Shaping a nanobody against a Sphingomonas nuclease

The surface this nanobody covers on its target, a Sphingomonas nuclease, consists of a helical face, the edge of a neighboring strand and some loops, including one near the N-terminus. All structures and effects on binding described here are computed predictions, and none is measured.

Target sequence: MKACAAIVAGLLASPVLAQDAAPKKLDPLAVQVVHNFGKCVAKRTPSAVEKVLGLDIRTAAYNEALRRVTTGHGYCLTSGALRAGGVLLAGALAEGALMADEGRGLAGKLAWHEGAAPIAARGELEAMGMCIVRKAPEATVALLKTEPTTEQETEALRSVTPFLGECTAKGTQVRINRPGLRAQIALAAYRITHTPASGS

Starting nanobody sequence: QVQLQESGGGLVQAGGSLRLSCAASGSISSANEMGWYRQAPGKEREFVAAIYRRGRTKYADSVKGRFTISRDNAKNTVYLQMNSLKPEDTAVYYCAVIGDDDDITFYWGQGTQVTVSS

Modelled complex:
Amino acid sequence: MKACAAIVAGLLASPVLAQDAAPKKLDPLAVQVVHNFGKCVAKRTPSAVEKVLGLDIRTAAYNEALRRVTTGHGYCLTSGALRAGGVLLAGALAEGALMADEGRGLAGKLAWHEGAAPIAARGELEAMGMCIVRKAPEATVALLKTEPTTEQETEALRSVTPFLGECTAKGTQVRINRPGLRAQIALAAYRITHTPASGS
Amino acid sequence: QVQLQESGGGLVQAGGSLRLSCAASGSISSANEMGWYRQAPGKEREFVAAIYRRGRTKYADSVKGRFTISRDNAKNTVYLQMNSLKPEDTAVYYCAVIGDDDDITFYWGQGTQVTVSS
Repeated sequence: MKACAAIVAGLLASPVLAQDAAPKKLDPLAVQVVHNFGKCVAKRTPSAVEKVLGLDIRTAAYNEALRRVTTGHGYCLTSGALRAGGVLLAGALAEGALMADEGRGLAGKLAWHEGAAPIAARGELEAMGMCIVRKAPEATVALLKTEPTTEQETEALRSVTPFLGECTAKGTQVRINRPGLRAQIALAAYRITHTPASGS
Repeated sequence: QVQLQESGGGLVQAGGSLRLSCAASGSISSANEMGWYRQAPGKEREFVAAIYRRGRTKYADSVKGRFTISRDNAKNTVYLQMNSLKPEDTAVYYCAVIGDDDDITFYWGQGTQVTVSS
């Protein structure tokens, strides 16, 4: 279960991520289905991904656009219905877009460089994700090249975990399942690569 | 629910050694990964070293060859042996733990000061 407050908690006055119960372990099949759905939509209808991910995730317009992607692309379901929360779906769409060309040149686009536009995070989890992506662009790409729910994904995540301590606020505790972390990283990477440079 | 207690910090002259310890207690049944971070005044927090339950280690480039991380699984305790200390190693050192293989739950200690004088 994603803590919806965590997405909103990145604002100065917002409540800190409400860490109630440990994140529930997701069915590996459900994770695979949403991942494949995102790849399919990004391949078949890339403009639909750009439309939804171009919206502010804190808005009703975003939620409506995300819902329309699921209802309008039933042909991208490999089994049954989507049984994953909105952030996992959005992450899969972002990942599909980022990896449409197998991630060619992606690490270079993710790395911080002089002239990069500042991007205001829309929450603590997004701030964490963007920090990880900027500090570890190669590890990010390696993670996104793995199939979810595999040992290869687990090993790629081990290259990311040193950055959790560098990229989380002092004194906070992070509780997030593996699909959720992957989704946050993918969404952050997407935002970094799709935010126009300041002054261009 | 999980508590981390660092110890072993202090003042030491350049070239000296310190050994940090961190014991994890509370509702954690086992730690998958244990490690150390540090933050010097006016600087961002940086990764120092980590050790996995089965013994695999990682080190920041700035400490390789000088620092050694180890753990005692029976005591749920991680150690950092710091040799050949330099003034730039001066920082608050934080213990960190990642529990459970299936989920990422990240816990911090309160920190212990290490000061290396010239």

Residues are numbered sequentially along each chain, without an antibody numbering scheme. The binder's framework and its CDR1 and CDR2 loops lie mainly against the helical face, while CDR3 pairs its backbone with target V174 and I176. Every substitution is made in the binder and compared with the baseline, the best design so far.

1. The first variant changes T to P at position 57, G to S at position 99, D to Y at position 103 and I to L at position 104. Binder T57 and G99 have no lasting contacts, D103 grazes the target, and I104 packs against target I176. The predicted verdict is improved binding, and all four enter the baseline. Y103 lies against target R175, I176 and N177, while L104 keeps the backbone pairing and packs against target R178, which also gains a salt bridge to binder D100. The broader CDR3 contact may explain the gain, but this variant cannot apportion credit.

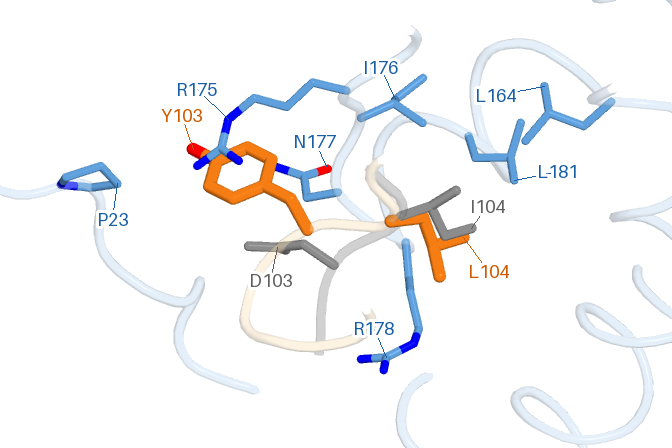
I to L at position 104 and D to Y at position 103 near target R175, I176, N177 and R178, with old side chains gray, new ones orange and target residues blue. Throughout, dashed lines are the polar contacts of just the one model drawn; a bond that most other predictions lack is treated as absent in the text.

2. A change is made in CDR3: I to L at position 98, where the isoleucine now only brushes target T161. The computed outcome for binding is an improvement, and L98 joins the baseline. Leucine packs against T161, probably because branching farther from the backbone places its methyl groups within better reach.

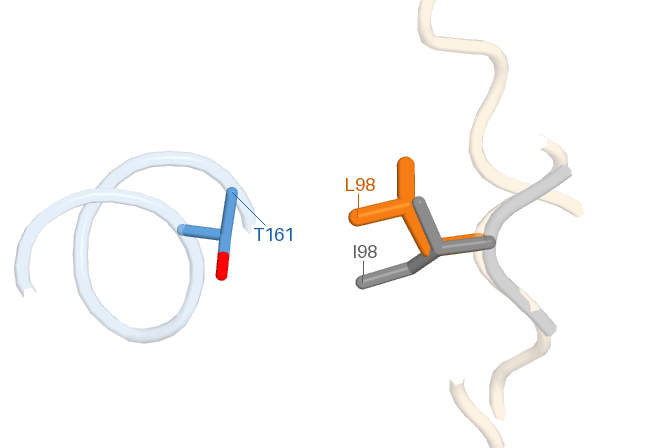
I to L at position 98 beside target T161.

3. Next comes T to Q at position 105, whose threonine rests against target R175. The substitution has an essentially neutral influence on predicted binding, so the baseline stands. Glutamine keeps the packing and adds a hydrogen bond to R175. An exposed hydrogen bond may do little more than replace one made with water.

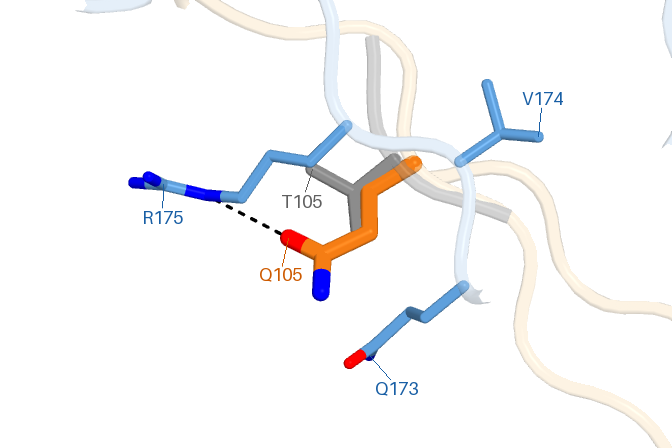
T to Q at position 105 beside target Q173, V174 and R175.

4. This variant takes Y to Q at position 103, where the ring touches target P23, R175 and I176. Grafting it onto the baseline loosens the modelled grip, and Y103 stays. Glutamine packs against target R175 and N177 but gives up P23 and I176, and binder L104 loses its packing on target R178. A broad ring seems better able to span the N-terminal loop and the strand.

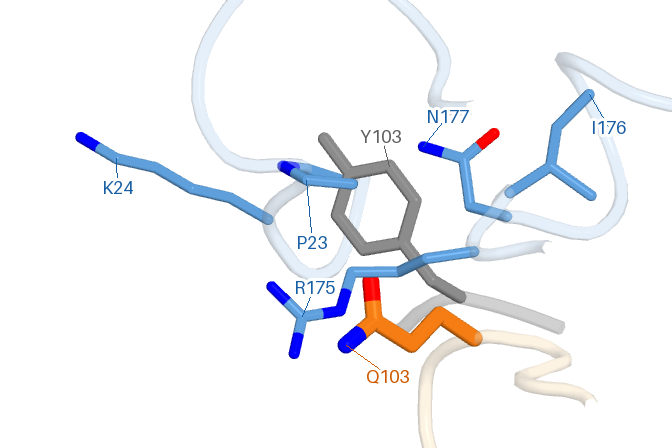
Y to Q at position 103 among target P23, R175, I176 and N177.

5. Four substitutions come together: E to Y at position 33, D to T at position 100, D to Y at position 102 and Y to R at position 103. The old residues respectively hydrogen-bond to target T161, form a salt bridge with R178, touch K25, and lie across P23, R175 and I176. Should these be made, recognition is predicted to deteriorate sharply, so none is kept. The new tyrosines find packing partners, but the salt bridge disappears and R103 packs only against target A22. Removing three acids and adding an arginine plausibly suits this basic surface poorly.

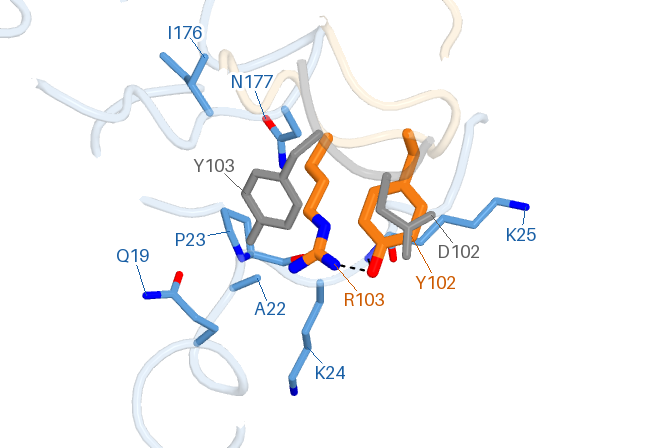
Y to R at position 103 and D to Y at position 102 near target A22, P23, K24 and K25.

6. L to I at position 104 restores the starting residue, replacing a leucine that pairs with the backbone of target I176 and packs against R178. If the binder takes this on, its modelled engagement is greatly impaired, and L104 stays. Isoleucine makes the same contacts, so they do not explain the loss. The result does suggest that leucine contributed to the first variant's gain.

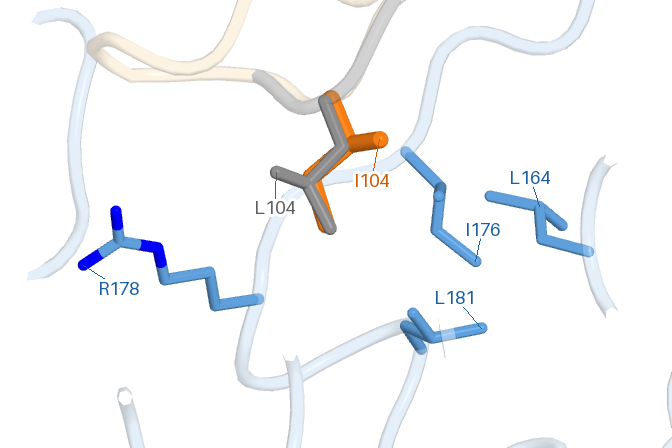
L to I at position 104 among target L164, I176, R178 and L181.

7. The next substitution is L to P at position 98, which packs against target T161. The predicted verdict is much reduced binding, and the baseline keeps leucine. Proline still touches T161, so the cause may lie in the binder's backbone: proline restricts its angles and removes an amide hydrogen at the base of CDR3.

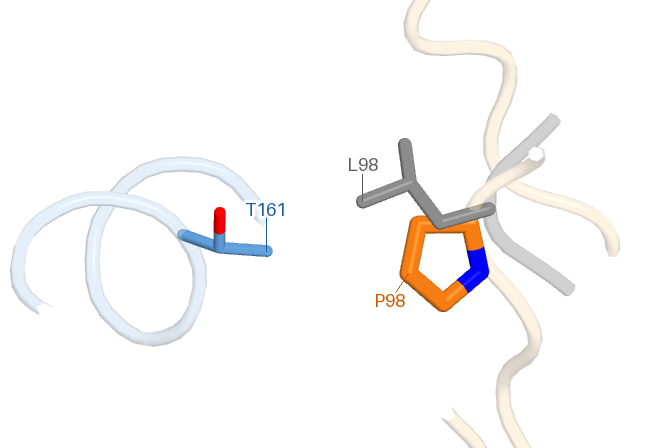
L to P at position 98 beside target T161.

8. Four changes are made to CDR3: D to T at position 100, D to N at position 101, Y to N at position 103 and Y to Q at position 107. Binder D100 bridges to target R178, D101 has no stable partner, Y103 spans the loop and strand, and Y107 touches target Q173. The computed outcome is a steep decline, and the set is dropped. Q107 retains its contact, but the other three only skim the target. Losing both the salt bridge and the ring's packing probably matters, though their shares are unknown.

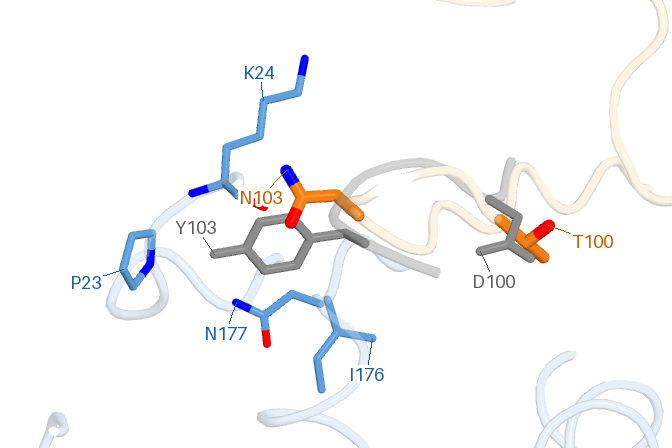
Y to N at position 103 and D to T at position 100 near target P23, K24, I176 and N177, with the old binder superimposed on the new pose.

9. In CDR2, K to T at position 58 replaces a lysine that lightly touches target R158 and P162. The substitution strongly disfavors predicted binding, so K58 remains. Threonine holds no contact, and binder Y103 loses target P23. These small changes hardly account for the penalty, although lysine's reach may count: in the starting model it hydrogen-bonds to the backbone of target R158.

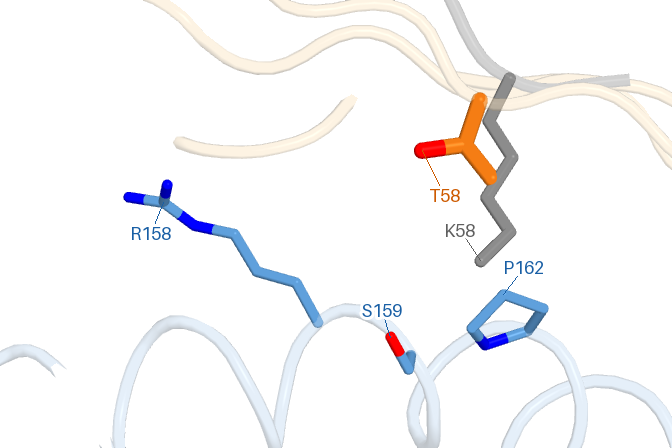
K to T at position 58 near target R158, S159 and P162.

10. F to Y at position 106 adds a hydroxyl to a ring lying on target L164 and G165. Grafting it onto the baseline weakens the modelled grip, and F106 is retained. Tyrosine preserves the packing and hydrogen-bonds to the backbone of target T161. That bond may not repay the cost of stripping water from the hydroxyl and fitting it against the helix.

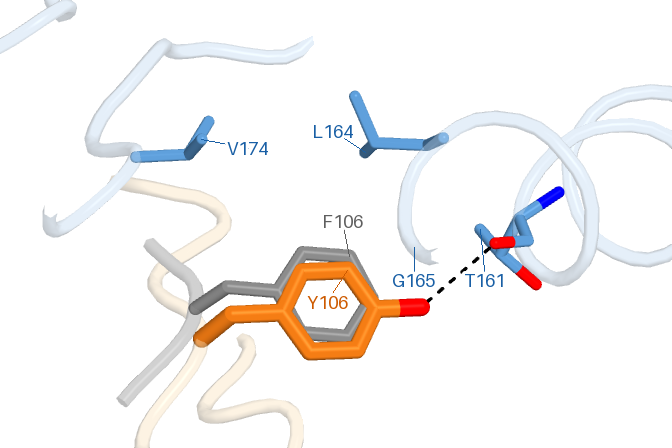
F to Y at position 106 among target T161, L164, G165 and V174.

11. This variant combines E to H at position 33, Y to K at position 52, D to E at position 102 and T to K at position 105. The old residues touch target T161, R158, K25 and R175, respectively. With these changes, predicted recognition deteriorates severely, and the baseline is unchanged. The model finds no reliable placement for the binder, so contacts cannot be read. Repulsion from two lysines introduced where target arginines lay is one possible cause.

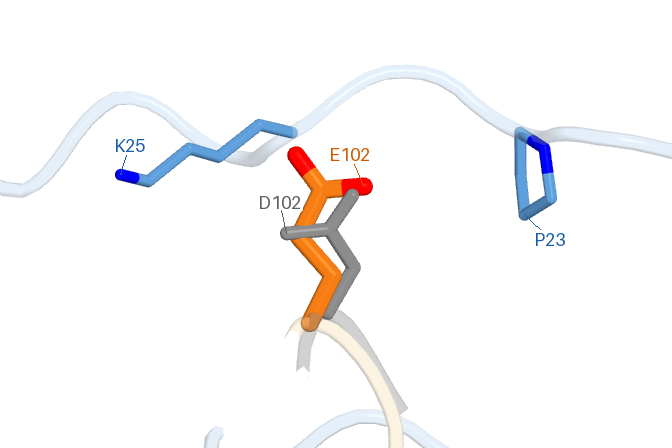
D to E at position 102 near target P23 and K25.

12. D to G at position 102 removes a side chain that rests on target K25. If the binder takes this on, its engagement is expected to be enhanced, and G102 enters the baseline. Glycine itself makes only glancing contacts, but binder D101 gains a salt bridge with target K24, while Y103 packs against K24 and hydrogen-bonds to the backbone of target A22. Glycine's flexibility probably lets its neighbors settle against the N-terminal loop.

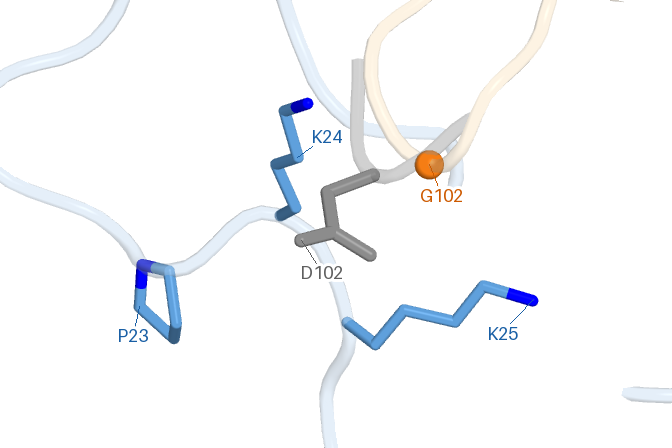
D to G at position 102 near target P23, K24 and K25.

13. Y to T at position 103 replaces a ring that now contacts target A22, P23, K24, R175, I176 and N177. The predicted verdict is reduced binding, and tyrosine stays. Threonine packs only against R175 and I176. It appears too short to hold the N-terminal loop, a contact that glutamine also gives up.

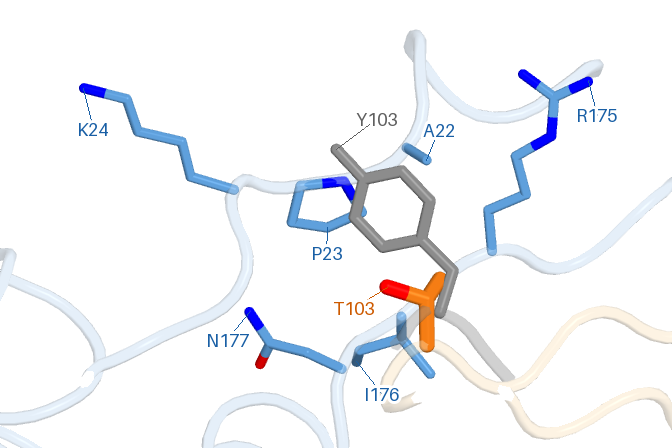
Y to T at position 103 among target A22, P23, K24, R175, I176 and N177.

14. A run of CDR3 is changed: Y to A at position 103, L to P at position 104, T to A at position 105 and F to H at position 106. The old residues follow the target strand, with L104 and F106 bonded to its backbone and T105 just brushing it. The computed outcome is a large decline, and none is adopted. No dependable bound arrangement emerges. Proline cannot donate a backbone hydrogen bond and much nonpolar surface is removed, either of which could disrupt the pairing.

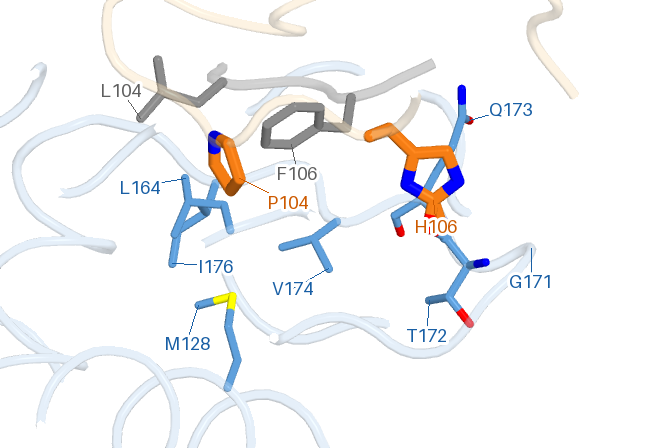
F to H at position 106 and L to P at position 104 near target L164, Q173, V174 and I176.

15. Another set comprises Y to V at position 103, L to E at position 104, F to G at position 106 and Y to V at position 107. The old side chains cover the target's N-terminal loop, its strand from Q173 onward, and L164 and G165. The combination heavily disfavors predicted binding and is discarded. V107 still packs against target Q173, but the other three hardly touch, both backbone pairings vanish, and framework packing on target E166 and K170 is lost. The large side chains together seem to help seat the whole nanobody.

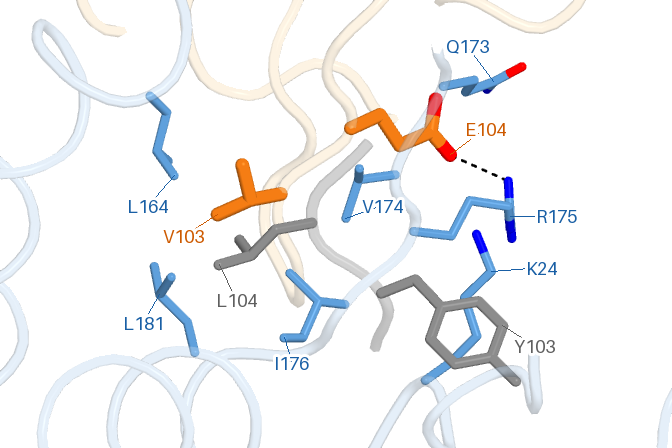
Y to V at position 103 and L to E at position 104 near target V174, R175 and I176, with the old binder superimposed on the new pose.

16. L to Q at position 104 puts a polar side chain where leucine packs against target I176 and R178. Grafting it onto the baseline loosens the predicted grip, so L104 remains. Glutamine keeps the backbone pairing with I176 but loses the packing, and binder F106 loses its backbone bond to target V174. Since isoleucine also fares worse, this site appears to favor leucine's shape as well as its nonpolar character.

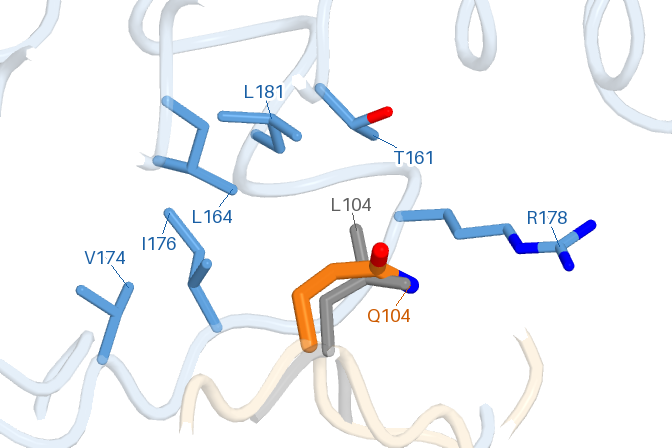
L to Q at position 104 among target L164, V174, I176, R178 and L181.

The best design overall is variant 12, which carries P57, L98, S99, G102, Y103 and L104. It is predicted to bind far better than the starting nanobody, and its interface is modelled with confidence.

Final nanobody sequence: QVQLQESGGGLVQAGGSLRLSCAASGSISSANEMGWYRQAPGKEREFVAAIYRRGRPKYADSVKGRFTISRDNAKNTVYLQMNSLKPEDTAVYYCAVLSDDGYLTFYWGQGTQVTVSS

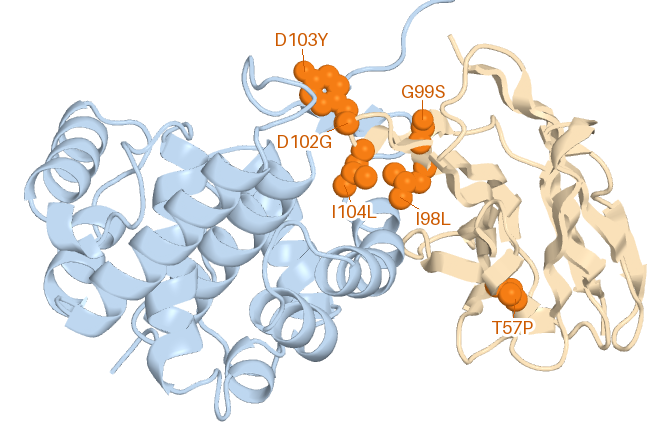
The whole final complex, with the target pale blue, the binder pale orange and side chains that differ from the start shown as orange spheres.

Against this target, the predictions favor a CDR3 that pairs with the backbone of target V174 and I176 and packs closely on either side. They favor tyrosine at binder position 103 to span loop and strand, leucine at 104 against target I176 and R178, phenylalanine at 106 over target L164 and G165, and leucine at 98 against target T161. Glycine is preferred at 102, and lysine at 58 beside target R158, while 105 accepts threonine or glutamine.

Binder D100 and D101 complement target R178 and K24, although neither is tested alone. Binder Y37, R45 and F47, never varied, hold the target from P162 to K170, and binder E33, E44 and R56 form salt bridges with target R158, K135 and E155. The predictions argue against smaller residues at 103, isoleucine or glutamine at 104, proline at 98, threonine at 58 and an added hydroxyl at 106. Less certainly, they discourage adding positive charge opposite the target's arginines and lysines.